Nanobody mutations against a TniB family protein

The binder covers a largely helical surface, part greasy and part charged, on a TniB family NTP-binding protein from Cyanophyceae. Every structure and binding outcome here is a computational prediction, not a measurement.

Target sequence: MQRQCFVELEAVQQFHTWLDDKRHCRQACRVIGDSRTGKTLACDAYRLKYAAQPPSGDAPSLPVIYWHATTETGQRELFVGLLERLKYRITNGTISDLRDRVYRLLRSCQVEMIILDEAHRFRPKTFSEIRDIFDLLDISVVLVGTDRLEAVVRRDEQVHNRL

Starting nanobody: EVQLVESGGGLVQPGGSLRLSCAASGRTLSDFIVGWFRQAPGQEREFVALIIWSLGLTDYSDSAKGRFTISRDNAKNTVYLQMNSLKPEDTGVYFCAAFLPFSPDTLYWGQGTQVTVSS

Predicted structure:
Amino acid sequence: MQRQCFVELEAVQQFHTWLDDKRHCRQACRVIGDSRTGKTLACDAYRLKYAAQPPSGDAPSLPVIYWHATTETGQRELFVGLLERLKYRITNGTISDLRDRVYRLLRSCQVEMIILDEAHRFRPKTFSEIRDIFDLLDISVVLVGTDRLEAVVRRDEQVHNRL
Amino acid sequence: EVQLVESGGGLVQPGGSLRLSCAASGRTLSDFIVGWFRQAPGQEREFVALIIWSLGLTDYSDSAKGRFTISRDNAKNTVYLQMNSLKPEDTGVYFCAAFLPFSPDTLYWGQGTQVTVSS
Repeated sequence: MQRQCFVELEAVQQFHTWLDDKRHCRQACRVIGDSRTGKTLACDAYRLKYAAQPPSGDAPSLPVIYWHATTETGQRELFVGLLERLKYRITNGTISDLRDRVYRLLRSCQVEMIILDEAHRFRPKTFSEIRDIFDLLDISVVLVGTDRLEAVVRRDEQVHNRL
Repeated sequence: EVQLVESGGGLVQPGGSLRLSCAASGRTLSDFIVGWFRQAPGQEREFVALIIWSLGLTDYSDSAKGRFTISRDNAKNTVYLQMNSLKPEDTGVYFCAAFLPFSPDTLYWGQGTQVTVSS
């Protein structure tokens, strides 16, 4: 037990260095780990390293976004979750309205990487939206989840080949 | 609600050392991720070091690696930053920050402590 936790603990700096490489190279990747593992905490902690916001109300540059799915996640839930992480309070409207707002904010905040945790909870159409963000906005995407993530991604051959 | 108070800053010669403290009140930091940031005049706030309290895991900026050490004291609900081999470039206001993982993105900030490395 303690040896397993120690190995995970020592890997955080190596894991964050690996994330830096993926962010700079604008790559899509997957991270597999059990719920509440060190990898999940390390992903959320990576966001702190790039918290560039001074104490103000302005929307700052946000190189790294982390978002954690709490339920089965459709397109709307993804976009609302991303808007909340981008500090945008208005989350009503159609899916098309939400997508337009997300795309504009991702560009204006100069987002480089989006880390999507618990990604095994995403529906197939949600993966399609994530693929479009990666392809159209040139933003690194990290999908984090359990062993079930591989099965969900394999059901969508198109998503699997791109992510 | 968490209040963070930094201390331990001061004036030091290049090559010297300082230990910064960040004492927390209101809640224990045991579930938090805690970090140190610094800001020179006219510059944006930059990351220095972090610790994932529950796991004891740490990470550092490139400029801090090998010179700075972040640590925790559970009994005192306090995070430390031991700064060695200080350089004029390390001059700035050092801030402690903490957030609760897996929650809405709210960072708690301290007021900062001044570190001046004069050559």

Residues are numbered sequentially along each chain. Mutations are always in the binder, and each mutant is compared with the parent sequence, the best design so far.

1. How would the binder fare with leucine in place of Gly56 in CDR2 and valine in place of Ser103 in CDR3, where neither old residue steadily touches the target? Likely worse, so the parent sequence stays. No reliable binding pose emerges. Contacts offer no explanation, though losing glycine may restrict the loop's shape.

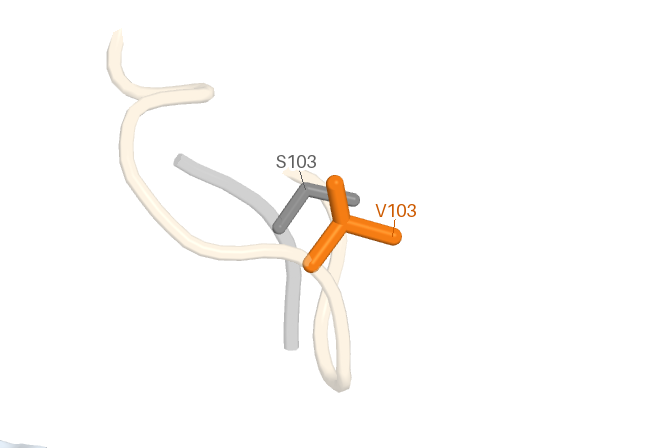
Valine in place of Ser103, with no target residue near enough to draw; in close-ups, old side chains are gray, new ones orange and target residues blue. In every panel, a dashed line is a polar contact in that particular model; the description keeps to bonds found in a majority of the models.

2. Is leucine in place of CDR3's Phe99, which rests against target Asp44, Arg47 and Leu48, a gain-of-binding mutation? Yes, the predicted gain is large, and this mutant becomes the parent sequence. Leucine keeps the same partners, and binder Trp109 reaches target Ala51, although binder Asp59 loses target His16. A smaller nonpolar side chain probably seats better against this helix.

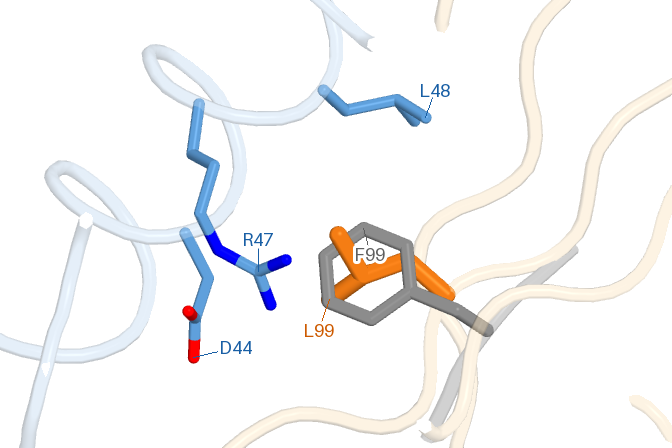
Leucine in place of Phe99, with target Asp44, Arg47 and Leu48.

3. What would you expect from arginine in place of Asp59 and glycine in place of Phe102? In CDR2, Asp59 forms a salt bridge with target Lys49; in CDR3, Phe102 touches target Thr37 and Thr40 while its backbone hydrogen-bonds to target Asp44. Expect much weaker binding, so both mutations are dropped. The mutant has no convincing pose. Arginine may repel the lysine, and glycine gives up side-chain packing.

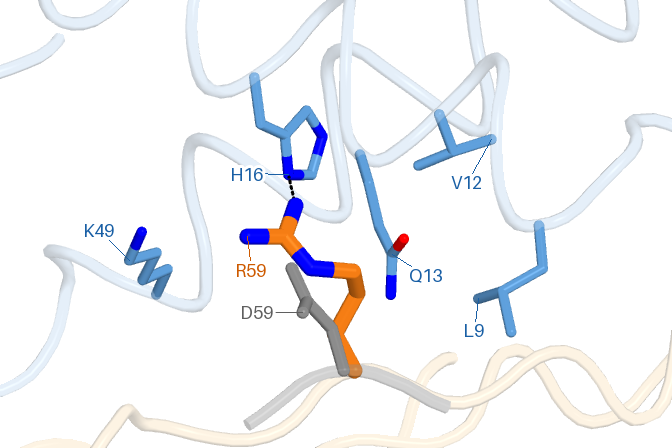
Arginine in place of Asp59, with target Gln13, His16 and Lys49.

4. Would serine in place of that same Phe102, plus tyrosine in place of Pro104, which grazes target Arg85, make a stronger or weaker binder? Neither: predicted binding is comparable, and the parent sequence stands. Serine keeps only the backbone bond, while tyrosine lies against target Tyr66, Trp67, His68 and Arg85 and hydrogen-bonds to the His68 backbone. Gains and losses may cancel.

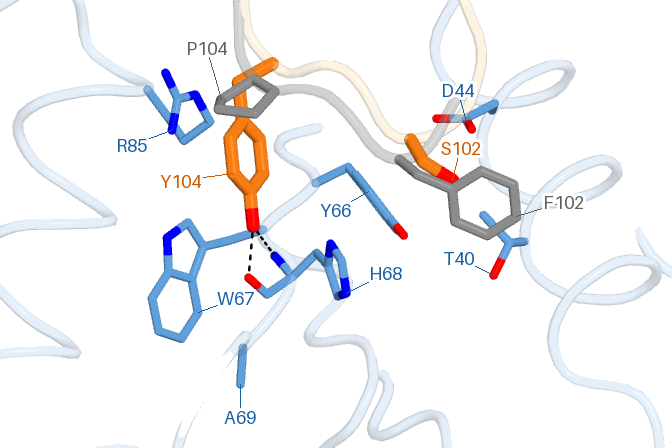
Tyrosine in place of Pro104 and serine in place of Phe102, with target Asp44, Tyr66, His68 and Arg85.

5. How would the binder fare with phenylalanine in place of Leu99, which contacts target Asp44, Arg47 and Leu48, and asparagine in place of Leu107, which brushes target Leu48 and Ala51? Likely far worse, and neither mutation is kept. No dependable pose is found. Restoring the ring undoes the earlier gain, and polar asparagine may suit its greasy neighbors poorly.

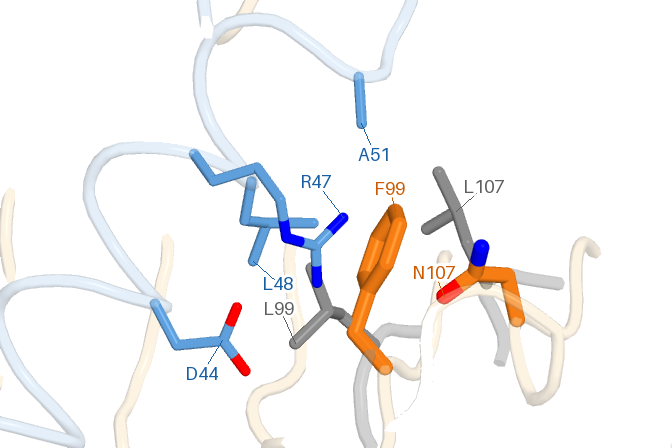
Phenylalanine in place of Leu99 and asparagine in place of Leu107, with target Asp44, Arg47, Leu48 and Ala51.

6. Is binding gained with isoleucine in place of CDR2's Leu57, which touches target Val12, and leucine in place of Phe102, which meets target Thr37, Thr40 and Asp44? Yes, the prediction improves, and both mutations enter the parent sequence. Ile57 adds target Leu9, while Leu102 trades target Thr37 for His68 and keeps its backbone bond. Either could improve the nonpolar fit.

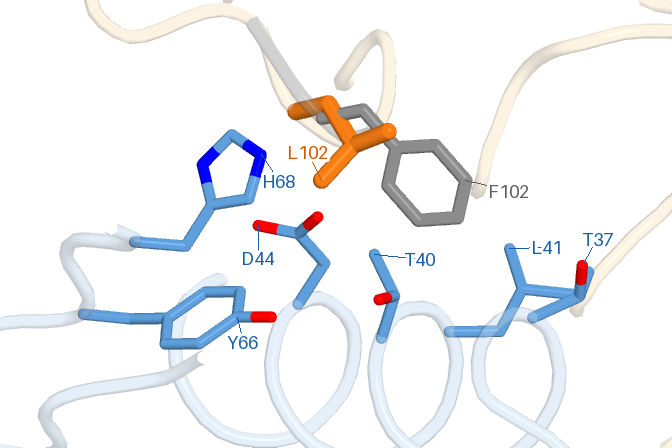
Leucine in place of Phe102, with target Thr37, Thr40, Asp44 and His68.

7. What would you expect from threonine in place of Leu102, which sits against target Thr40 and His68 and bonds through its backbone to target Asp44? Expect weaker binding, so leucine stays. Threonine makes no lasting contact, losing even the backbone bond. Its short, branched side chain may lack reach and shift the loop.

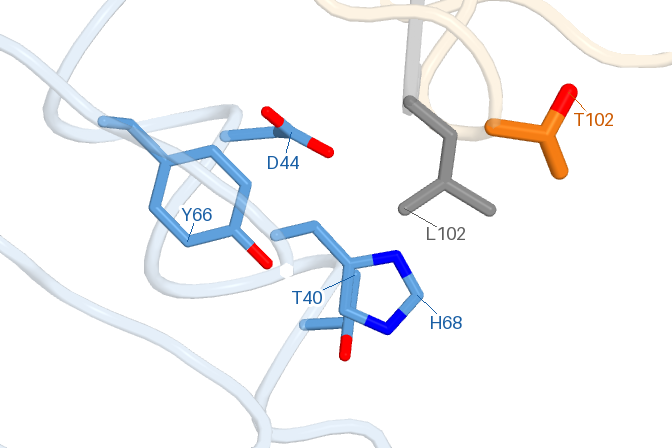
Threonine in place of Leu102, with target Thr40, Asp44 and His68.

8. Would threonine in place of Asp59 and glycine in place of Thr106 strengthen or weaken the binder? Asp59 touches target Gln13 and pairs with target Lys49, while Thr106 in CDR3 has no steady partner. The mutant is predicted to be stronger and becomes the parent sequence. Thr59 gives up the salt bridge but nestles against target Val12 and Gln13, and the backbone bond to Gln13 passes from binder Thr58 to Tyr60. Threonine's methyl group may suit the valine, though Gly106, still without contacts, could help by loosening its loop.

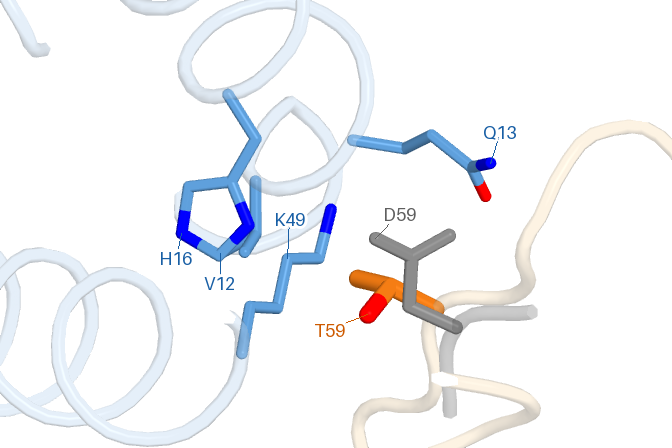
Threonine in place of Asp59, with target Val12, Gln13 and Lys49.

9. How would the binder fare with tyrosine in place of Leu99, beside target Asp44, Arg47 and Leu48? Likely far worse, so leucine remains. Tyrosine keeps those partners and even hydrogen-bonds to Asp44, but binder Thr59 loses target Val12 and binder Trp109 loses target Ala52. As with phenylalanine, the ring seems too bulky.

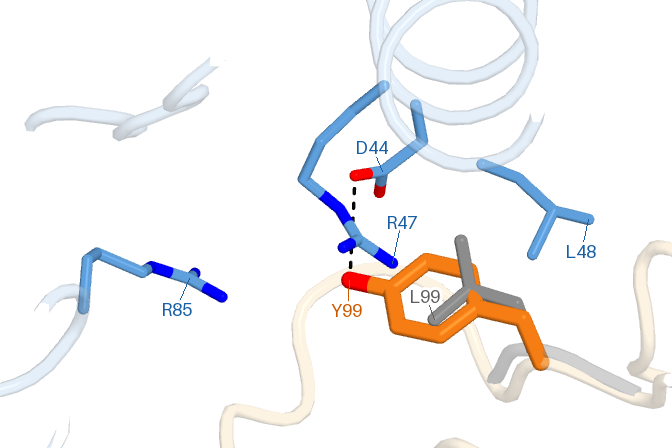
Tyrosine in place of Leu99, with target Asp44, Arg47 and Leu48.

10. Is binding gained with glycine in place of both Leu99, against target Asp44, Arg47 and Leu48, and Leu102, against target Thr40 and His68? No, a loss is predicted, and the parent sequence is unchanged. Of their contacts, only the backbone bond from position 102 survives, and binder Asp105 loses its salt bridge to target Lys87. Removing both side chains probably leaves CDR3 loosely anchored.

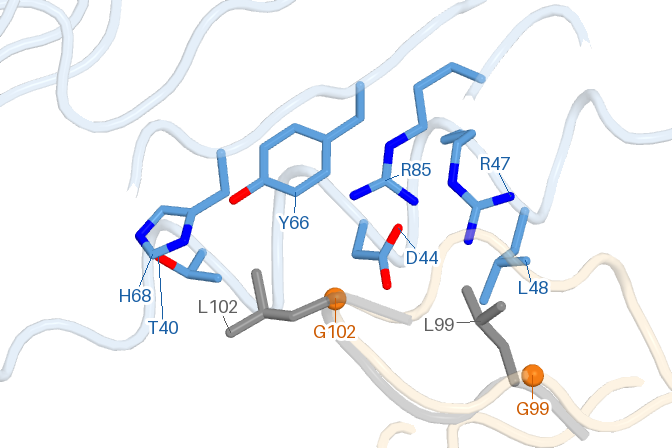
Glycine in place of Leu99 and Leu102, with target Thr40, Asp44, Arg47, Leu48 and His68.

11. What would you expect from proline in place of Ile57, which touches target Leu9 and Val12, and leucine in place of CDR3's Asp105, which pairs with target Lys87 and Arg89? Expect weaker binding, so neither is adopted. Proline retains only Leu9, and leucine finds no stable partner. The lost charge pairing is a plausible cause, but proline may also distort CDR2.

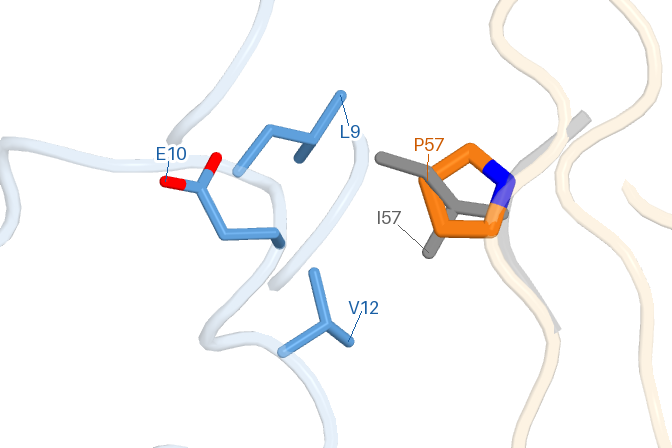
Proline in place of Ile57, with target Leu9 and Val12.

12. Would glutamine in place of Leu100, which skims target Arg47, and lysine in place of Pro101, which leans on target Leu41, give a stronger or weaker binder? Weaker, by prediction, and both are discarded. Their partners are unchanged, though binder Pro104 loses target Glu84. Contacts explain little; proline's stiffness may help shape CDR3.

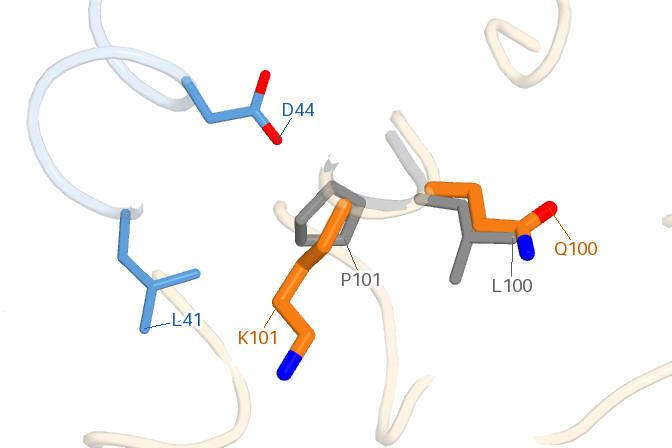
Lysine in place of Pro101 and glutamine in place of Leu100, with target Leu41 and Asp44.

13. How would the binder fare with tyrosine in place of CDR2's Leu50, which covers target Ala45, and leucine in place of Pro101, next to target Leu41? Likely far worse, so the parent sequence stands. The mutant settles into no trustworthy pose. Tyrosine may crowd the helix, and the loop again loses its rigid proline.

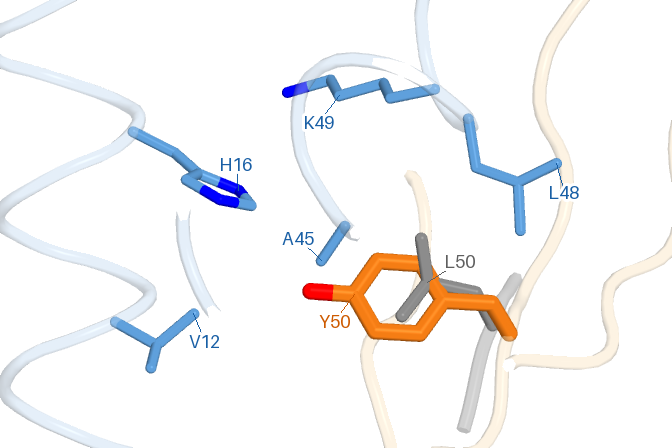
Tyrosine in place of Leu50, with target Ala45, Leu48 and Lys49.

14. Is binding gained with serine in place of Ile57, against target Leu9 and Val12, and aspartate in place of Ser103, which lightly touches target Arg47 and Arg85? No, the predicted effect is about neutral, and neither mutation is carried forward. Serine keeps only Val12, and aspartate still just grazes the arginines. Both positions may be tolerant, or electrostatic attraction may offset the lost packing.

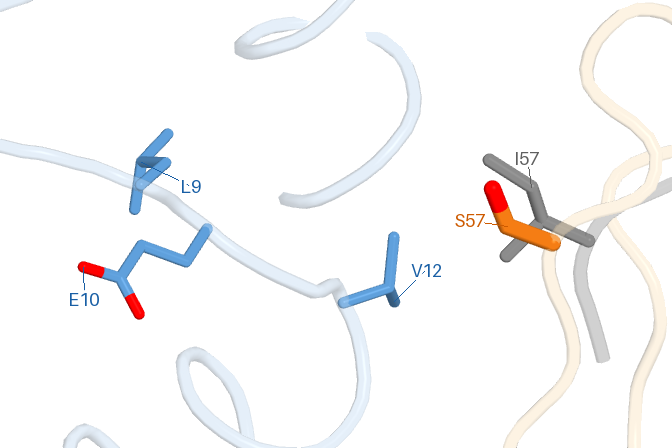
Serine in place of Ile57, with target Leu9 and Val12.

15. What would you expect from isoleucine in place of Leu50, over target Ala45, and proline in place of Leu100, which skims target Arg47? Expect much weaker binding, so both leucines stay. Isoleucine adds target Leu48 and Lys49, but Pro100 has no steady contact, binder Pro101 loses target Leu41, and binder Leu102 loses target Thr40. The new proline may bend CDR3 away, though isoleucine could share the blame.

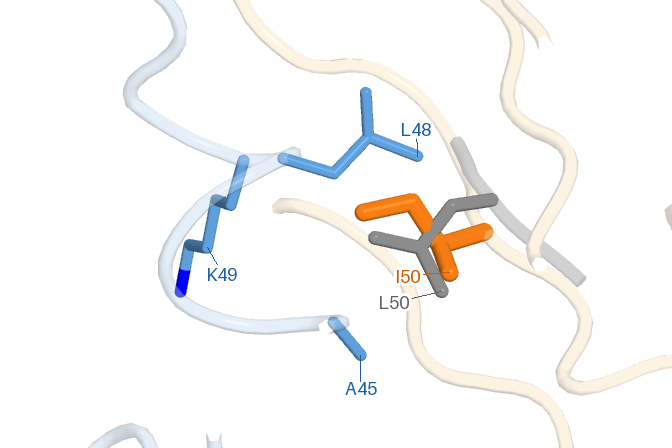
Isoleucine in place of Leu50, with target Ala45, Leu48 and Lys49.

16. Would serine in place of Ile57, touching target Leu9 and Val12, and aspartate in place of Thr59, touching target Val12 and Gln13, make a stronger or weaker binder? Weaker in the prediction, and the parent sequence holds. Asp59 regains target Lys49, but Ser57 loses its hold and binder Tyr60 loses its bond to Gln13. Since serine was tolerated in mutant 14, aspartate is the likelier cause.

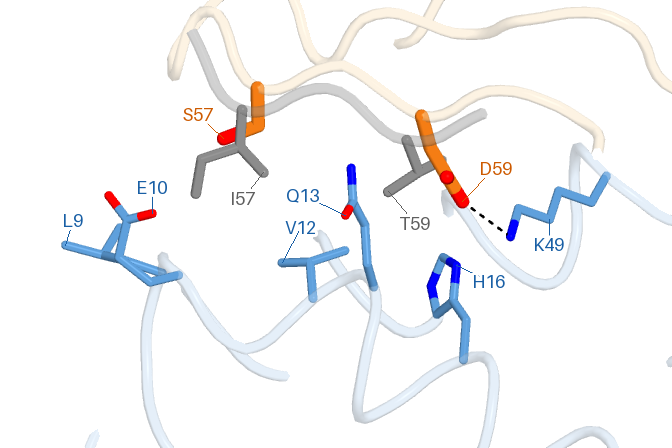
Aspartate in place of Thr59 and serine in place of Ile57, with target Leu9, Val12, Gln13 and Lys49.

17. How would the binder fare with leucine in place of CDR2's Thr58, which brushes target Gln13, and phenylalanine in place of Leu102, against target Thr40 and His68? Likely worse, so neither is retained. Leu58 remains peripheral, while Phe102 keeps Thr40 and the backbone bond but misses His68. This hints that leucine fits position 102 better, without isolating the effect.

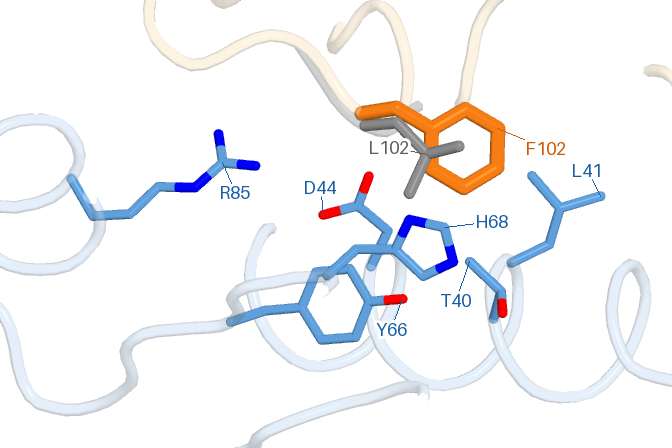
Phenylalanine in place of Leu102, with target Thr40, Asp44 and His68.

18. Is binding gained with aspartate in place of Thr59, against target Val12 and Gln13, and glycine in place of Leu102, against target Thr40 and His68? No, binding is predicted to fall, and the parent sequence is kept. Asp59 pairs with target Lys49 and Gly102 keeps its backbone bond, but the old packing disappears, along with binder Tyr60's bond to Gln13. The salt bridge apparently cannot make up for these losses.

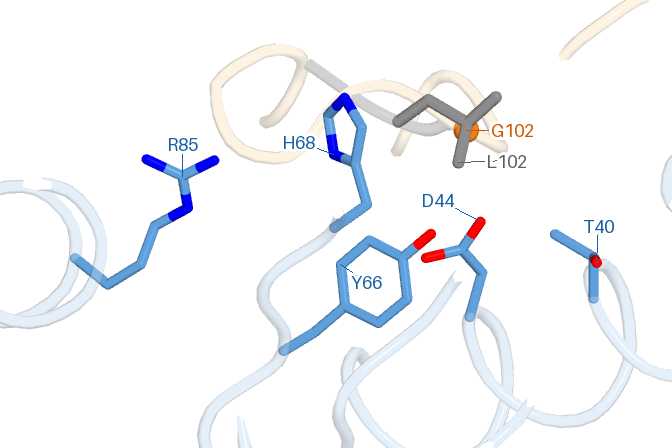
Glycine in place of Leu102, with target Thr40, Asp44 and His68.

The best design overall is mutant 8, carrying Ile57, Thr59, Leu99, Leu102 and Gly106. It is predicted to bind far better than the starting nanobody, with moderate confidence in the modelled interface.

Final sequence: EVQLVESGGGLVQPGGSLRLSCAASGRTLSDFIVGWFRQAPGQEREFVALIIWSLGITTYSDSAKGRFTISRDNAKNTVYLQMNSLKPEDTGVYFCAALLPLSPDGLYWGQGTQVTVSS

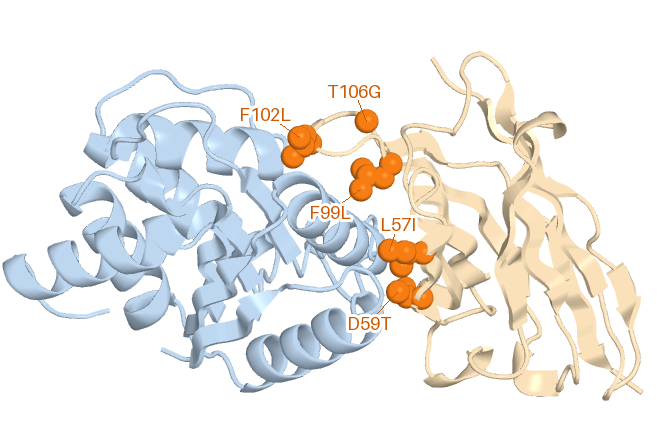
The whole final complex, with the target pale blue, the binder pale orange and side chains that differ from the start as orange spheres.

What does this target want from a binder? The predictions favor nonpolar side chains of moderate size along the target helix from Thr40 to Lys49. The clearest case is leucine at binder position 99, where aromatic rings do much worse. Leucine also suits position 102, reaching target Thr40 and His68 while its backbone bonds to target Asp44. Binder Ile33, Phe37, Phe47, Leu50, Ile52, Leu55 and Pro101 cover the rest of that helix.

At the edges, the predictions favor a small neutral threonine at binder position 59 beside target Val12 and Gln13, and an acidic residue at 105 facing target Lys87 and Arg89, although neither was tested alone. Binder position 57 seems more forgiving. They argue against threonine at 102 and, from paired mutations only, against charge at 59, glycine at 99 or 102, and replacing Leu50 or Pro101. An extra hydrogen bond or salt bridge does not appear to compensate for a poorer fit.